Nanobody variants against a MarR family transcriptional regulator

The target was a MarR family transcriptional regulator: MSENKKYKRVSFEDQISLLLFACYATDPFSIADVREAVFDYHRSTVYSLLNEHVKSGFLERVEGTRYKATQYAKDIMNVKGELVA

The starting nanobody, numbered sequentially along its chain, was: QVQLVETGGGLVQPGGSLRLSCAASGFAFAFFVMGWARQVPGKGLEWVSYISLNGRARYQSSVKGRFTISRDNAKSTVYLQMNSLKPEDTAVYYCARIKAGLGGARGDINADYWGQGTQVTVSS

Co-folded model of the target and the binder:
């Protein structure tokens, strides 16, 4: 089974939770951090999902094995979204 | 402004039970790991338990099997159910918001916000 297909089995809710966790994170995080903090999908599934987000510009790698959300992701995932007059 | 407010402490006999609550406000509660730490008189602060976004819990070995952490994201509240309480559980209990970078399997916990604490006293 290719790595690209593994993240497609992650529920939509869990994928959104990961992105919001990443956008609110105060420090770079690892695969192990995601598996401890967000959900316990297999390490390879988490790896595939995180790398797809790197390719899409939502995350970037920090020091090889850690990740952080990009400003692009933080702008898109702003949960308040609605402008106040 | 982030606020964490603990309630539910008190005096209880050995073998008794208490339920601590921590009401959170000022941040996106559902997307943070939350935890409890305690300060035993004359000792440093030690972690007790933490809970992930999807409800997975970790416990200090001395409380595992007796304490249960839980969260209610709709109420922005984290709980600590403490059963079979012992005199050595006497401490001020603090609610904490946990930063990313949990230290993996070590359980090394970095909190960036703390509540005011609630006293738990286990005595005859």
């Amino acid at each position: 089974m290719s790595e690209n297909k593994k993240y497609k089995r992650v529920s939509f809710e869990d994928q959104i939770s990961l992105l919001l966790f990443a956008c609110y994170a105060t420090d770079p995080f690892s695969i192990a951090d995601v598996r401890e903090a967000v959900f316990d999908y297999h390490r390879s599934t988490v790896y595939s999902l995180l790398n797809e987000h790197v390719k899409s510009g939502f995350l970037e790698r920090v020091e090889g094995t850690r990740y952080k959300a990009t400003q692009y992701a933080k702008d898109i995932m702003n949960v308040k979204g609605e402008l106040v007059a | 402004q982030v606020q964490l407010v603990e309630t539910g402490g008190g005096l209880v006999q050995p073998g008794g039970s208490l339920r601590l609550s921590c009401a959170a406000s000022g941040f996106a509660f559902a997307f943070f790991v939350m935890g409890w730490a305690r300060q035993v008189p004359g000792k440093g602060l030690e972690w007790v338990s933490y809970i992930s976004l999807n409800g997975r819990a970790r416990y200090q070995s001395s409380v595992k099997g007796r304490f249960t952490i839980s969260r209610d994201n709709a109420k922005s509240t984290v709980y600590l159910q403490m059963n079979s309480l012992k005199p050595e559980d006497t401490a001020v209990y603090y609610c904490a918001r946990i930063k990313a970078g949990l230290g993996g399997a070590r359980g090394d916990i970095n909190a960036d916000y703390w509540g005011q604490g609630t006293q738990v006293t286990v005595s005859s």

Every structure and every verdict on binding here came from prediction rather than measurement.

The first mutant carried Asn54Lys in the binder's CDR2, where the asparagine had hydrogen-bonded to the backbone of target Val38. By the model's reckoning, it was a stronger binder than the start, and it became the reference, the design to beat. The lysine lay against target Val38 and Phe39 and formed a salt bridge with Asp14, so its reach and charge probably both helped.

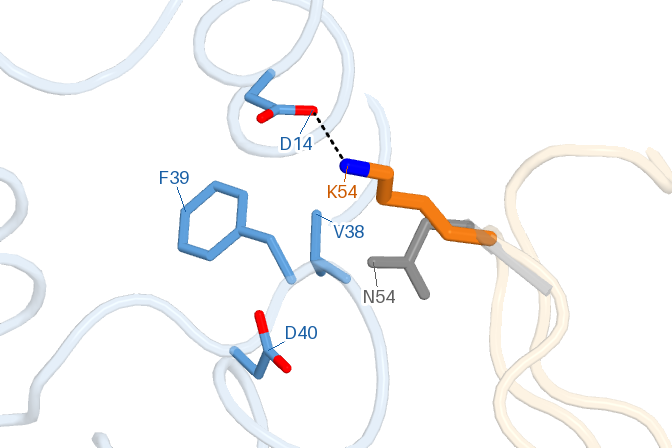
Asn54Lys, with the old side chain gray, the new one orange, and target Asp14, Val38, Phe39 and Asp40 blue. Dashes in these pictures mark polar contacts in a single prediction; a bond that most other predictions lack is treated as absent in the text.

Next came Ala105Glu, at a CDR3 position with no lasting hold on the target. Put simply, the binder was predicted to stick about as before, and the reference stayed. The glutamate found no steady partner either.

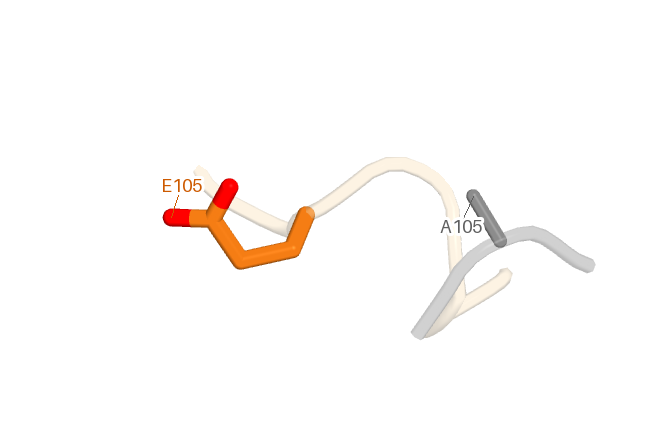
Ala105Glu, with the old binder laid onto the new pose and no target residue near enough to draw.

Phe32Met replaced a CDR1 ring that rested on target Tyr24. Against the reference, the prediction was weaker binding. Methionine only grazed Tyr24, and binder Lys54 lost touch with target Val38. A flexible chain seemed a poor substitute for a flat aromatic face.

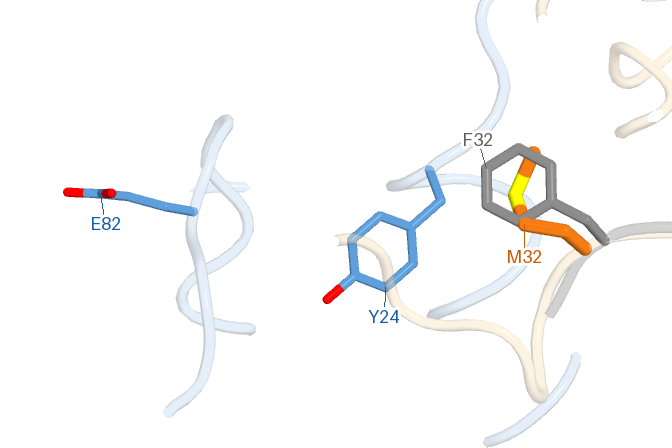
Phe32Met beside target Tyr24 and Glu82.

Phe32Ile changed that same ring, together with Arg58Lys in CDR2, where the arginine both lay against target Glu36 and paired with its charge. The model estimated that the pair diminished binding. Isoleucine hardly reached Tyr24, lysine kept only the salt bridge, and binder Phe31 and Lys54 lost packing. Either edit could have been responsible.

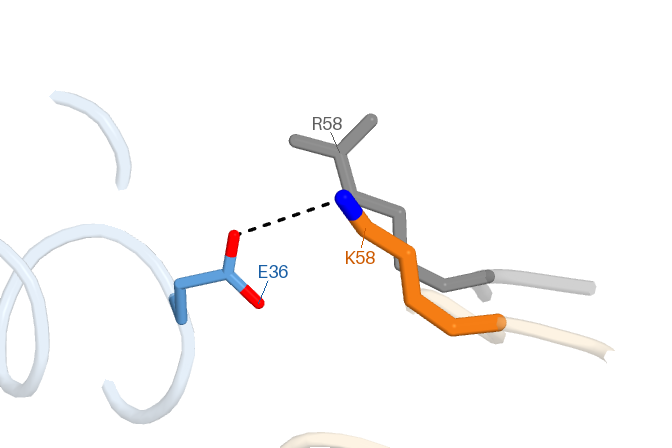
Arg58Lys beside target Glu36.

Phe31Asp altered the CDR1 residue that sat against target Leu20 and Tyr24. Predicted binding went far down relative to the reference. The binder could not be placed reliably, so there were no contacts to read, but a short, charged side chain presumably suited this hydrophobic patch badly.

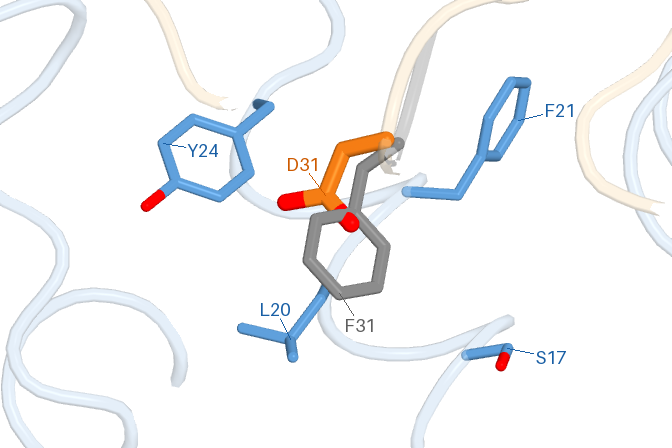
Phe31Asp laid onto the earlier design's pose, near target Ser17, Leu20, Phe21 and Tyr24.

Another mutant combined Phe31Tyr, on that same patch, with Lys99Glu in CDR3, where the lysine had formed a salt bridge with target Asp27. It was modelled as binding far more tightly and became the reference. Tyrosine kept the ring's contacts and added target Ser17. Glu99 sat near the like charge of Asp27, yet the backbone of binder Ala100 and Gly101 now hydrogen-bonded to that aspartate. Those bonds may have outweighed the repulsion, though this comparison could not divide the credit between the edits.

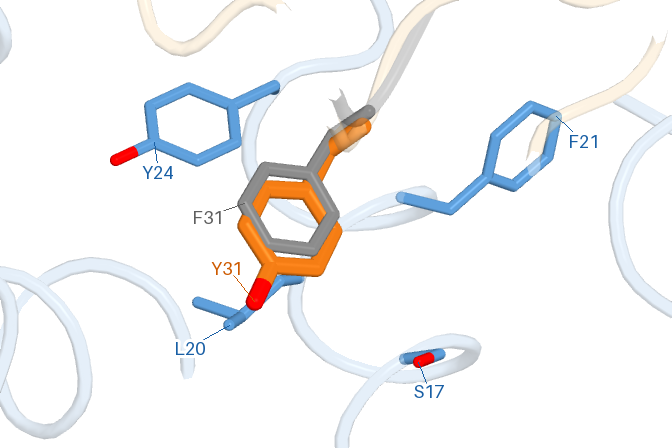
Phe31Tyr among target Ser17, Leu20, Phe21 and Tyr24.

Glu99Lys then returned the glutamate beside target Asp27 to lysine, leaving binder Tyr31 in place. The model reckoned this a weaker binder than the reference. The salt bridge came back, but the backbone bonds from Ala100 and Gly101 disappeared, as did Ala100's contact with target Phe21. Position 99 therefore mattered in itself, and the seating of the loop apparently counted for more than the charge pair.

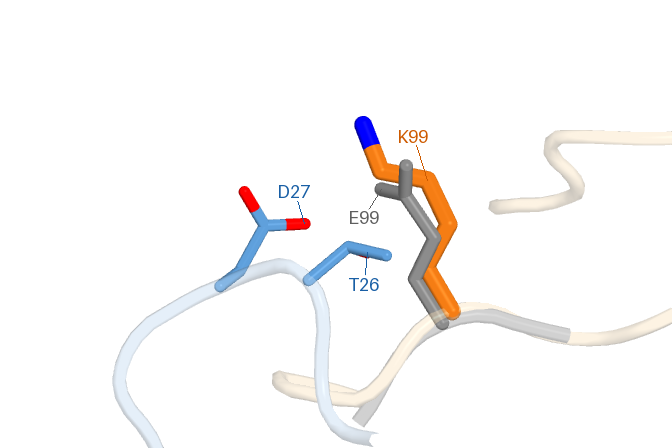
Glu99Lys beside target Thr26 and Asp27.

Leu53Lys changed a CDR2 residue that nestled against target Phe21 and Val38 and shared a backbone hydrogen bond with Ala37. In plain terms, the binder was expected to stick far less tightly. No trustworthy pose emerged, and the likely cost was burying a charge among nonpolar side chains.

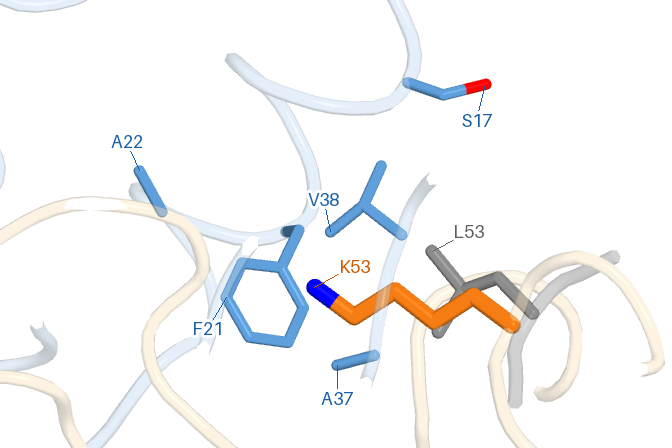
Leu53Lys laid onto the earlier design's pose, near target Phe21, Ala37 and Val38.

Glu99Leu exchanged the binder's acid next to target Asp27 for an uncharged side chain. The computed verdict was stronger binding, and this mutant became the reference. Leucine settled against Asp27 and binder Asp112 gained a hydrogen bond to target Thr26, although contacts with target Ser17 and Phe39 dropped away. Leucine probably relieved the repulsion while preserving the loop's backbone bonds.

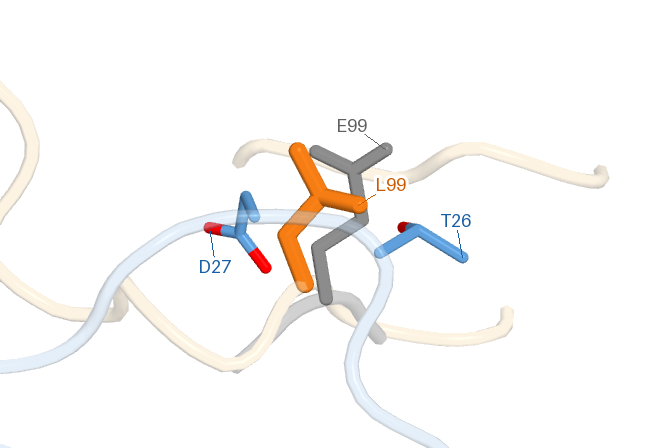
Glu99Leu beside target Thr26 and Asp27.

One residue along, Ala100Pro replaced an alanine that touched target Phe21 and Phe29 and bonded through its backbone to Asp27. The model estimated that this greatly diminished binding, and it gave no dependable pose. Proline lacks an amide hydrogen and constrains the backbone, either of which could have unseated the loop.

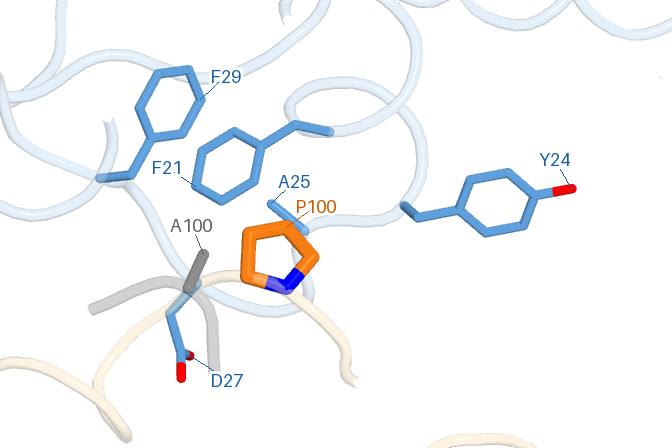
Ala100Pro among target Phe21, Tyr24, Ala25, Asp27 and Phe29.

Tyr31Arg and Leu53Lys came together, at binder positions that had covered target Leu20 and Tyr24, and Phe21 and Val38, respectively. Predicted binding was far below the reference. The arrangement of the complex was uncertain, but both edits brought charge to hydrophobic surfaces. Since Leu53Lys had already done badly alone, the arginine's share remained unknown.

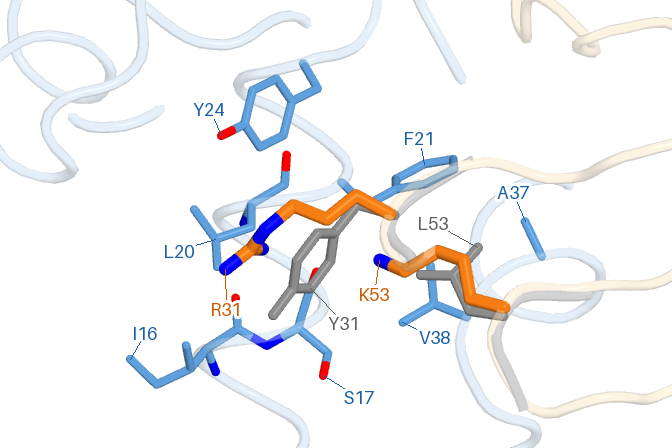
Tyr31Arg and Leu53Lys laid onto the earlier design's pose, near target Leu20, Phe21, Tyr24 and Val38.

Leu99Arg changed the leucine that leaned on target Asp27. This mutant was modelled as binding more loosely than the reference. Arginine made a salt bridge with Asp27 and some packing was gained elsewhere, but binder Ala100 and Gly101 lost their backbone bonds, and Ala100 left target Phe29. As with lysine, pairing with the aspartate seemed to come at the loop's expense.

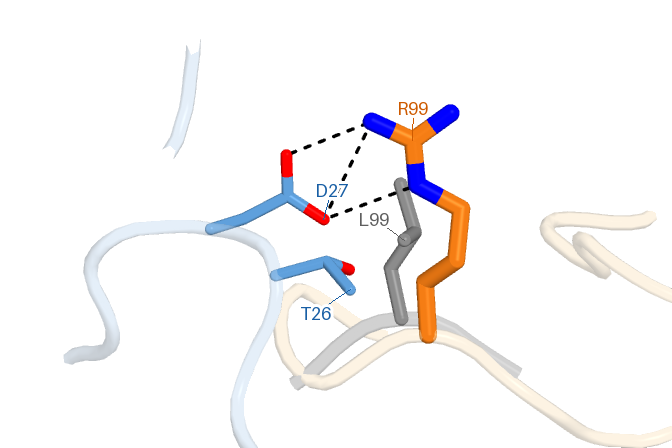
Leu99Arg beside target Thr26 and Asp27.

In CDR2, Lys54Asn and Arg58Tyr together replaced the salt-bridge partners of target Asp14 and Glu36. By the model's reckoning, this was a far weaker binder, and its position on the target was unresolved. Losing both charge pairs was a plausible cause, though the size of the drop could not be pinned on either edit.

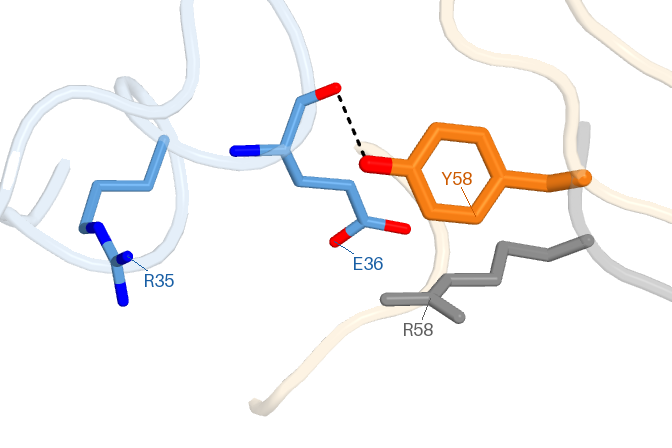
Arg58Tyr beside target Arg35 and Glu36.

Phe32Tyr added a hydroxyl to the binder ring resting on target Tyr24. Put simply, the mutant was predicted to stick far less tightly. The ring still met Tyr24 and even hydrogen-bonded to its backbone, so the local contacts did not explain the result. The cost may have lain in CDR3, where Leu102 lost contact with target Ala37 and Gly103 lost its backbone bond to target Asp33.

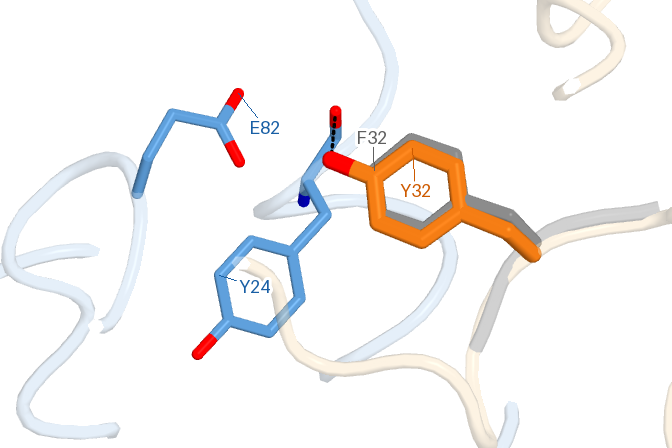
Phe32Tyr beside target Tyr24 and Glu82.

Phe32Leu swapped that same partner of target Tyr24 for a branched aliphatic side chain. Against the reference, computed binding was far weaker. There was no reliable pose to inspect, but the result suggested that hydrophobicity alone did not satisfy this position.

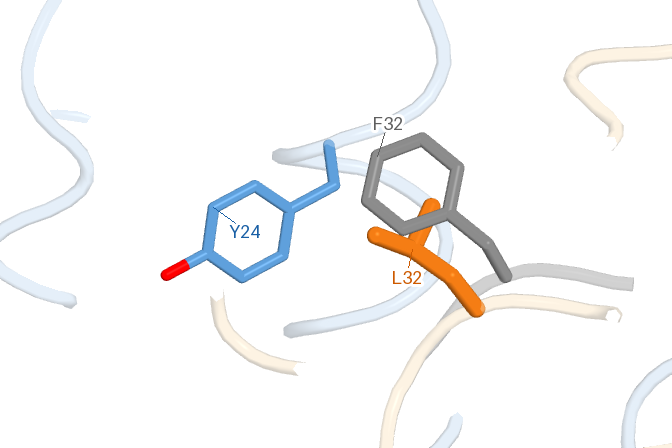
Phe32Leu beside target Tyr24.

Arg97Asp reversed the charge of a CDR3 residue that only brushed target Thr26. The model estimated a large loss of binding. Aspartate made no lasting target contact, while binder Leu53 came off target Phe21, Leu99 came off Asp27, and Ala100 lost its backbone bond. The arginine may have supported the loop's shape from behind the interface.

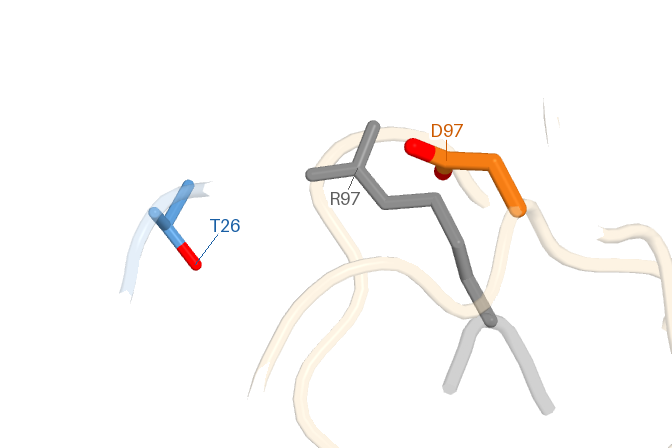
Arg97Asp beside target Thr26.

The best design overall carried Phe31Tyr, Asn54Lys and Lys99Leu relative to the start. It was predicted to bind far better than the start, with a confidently modelled interface, and its sequence was: QVQLVETGGGLVQPGGSLRLSCAASGFAFAYFVMGWARQVPGKGLEWVSYISLKGRARYQSSVKGRFTISRDNAKSTVYLQMNSLKPEDTAVYYCARILAGLGGARGDINADYWGQGTQVTVSS

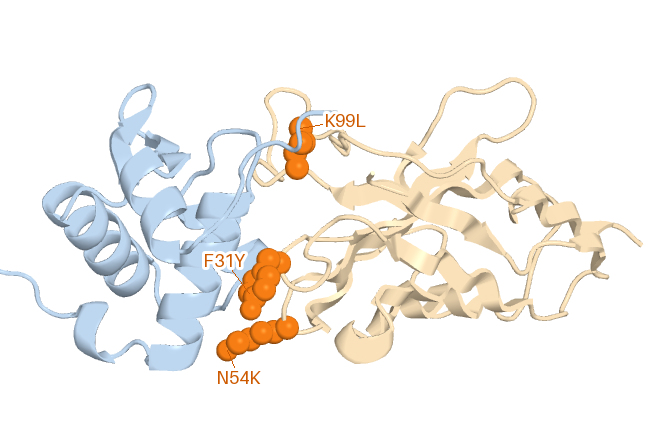
The whole final complex, with the target pale blue, the binder pale orange and the side chains that differ from the start as orange spheres.

Taken together, the predictions favored a binder that covered the target's hydrophobic patch. That meant an aromatic ring at binder position 31 against target Leu20 and Tyr24, specifically phenylalanine at 32 against Tyr24, and leucine at 53 against Phe21 and Val38. They also favored positive side chains at binder positions 54 and 58, facing target Asp14 and Glu36. Beside target Asp27 they preferred uncharged leucine at binder position 99, with the backbone of Ala100 and Gly101 supplying the hydrogen bonds and Arg97 left in place. They argued against charge at 31 or 53, proline at 100, and lysine or arginine at 99, however attractive that salt bridge looked.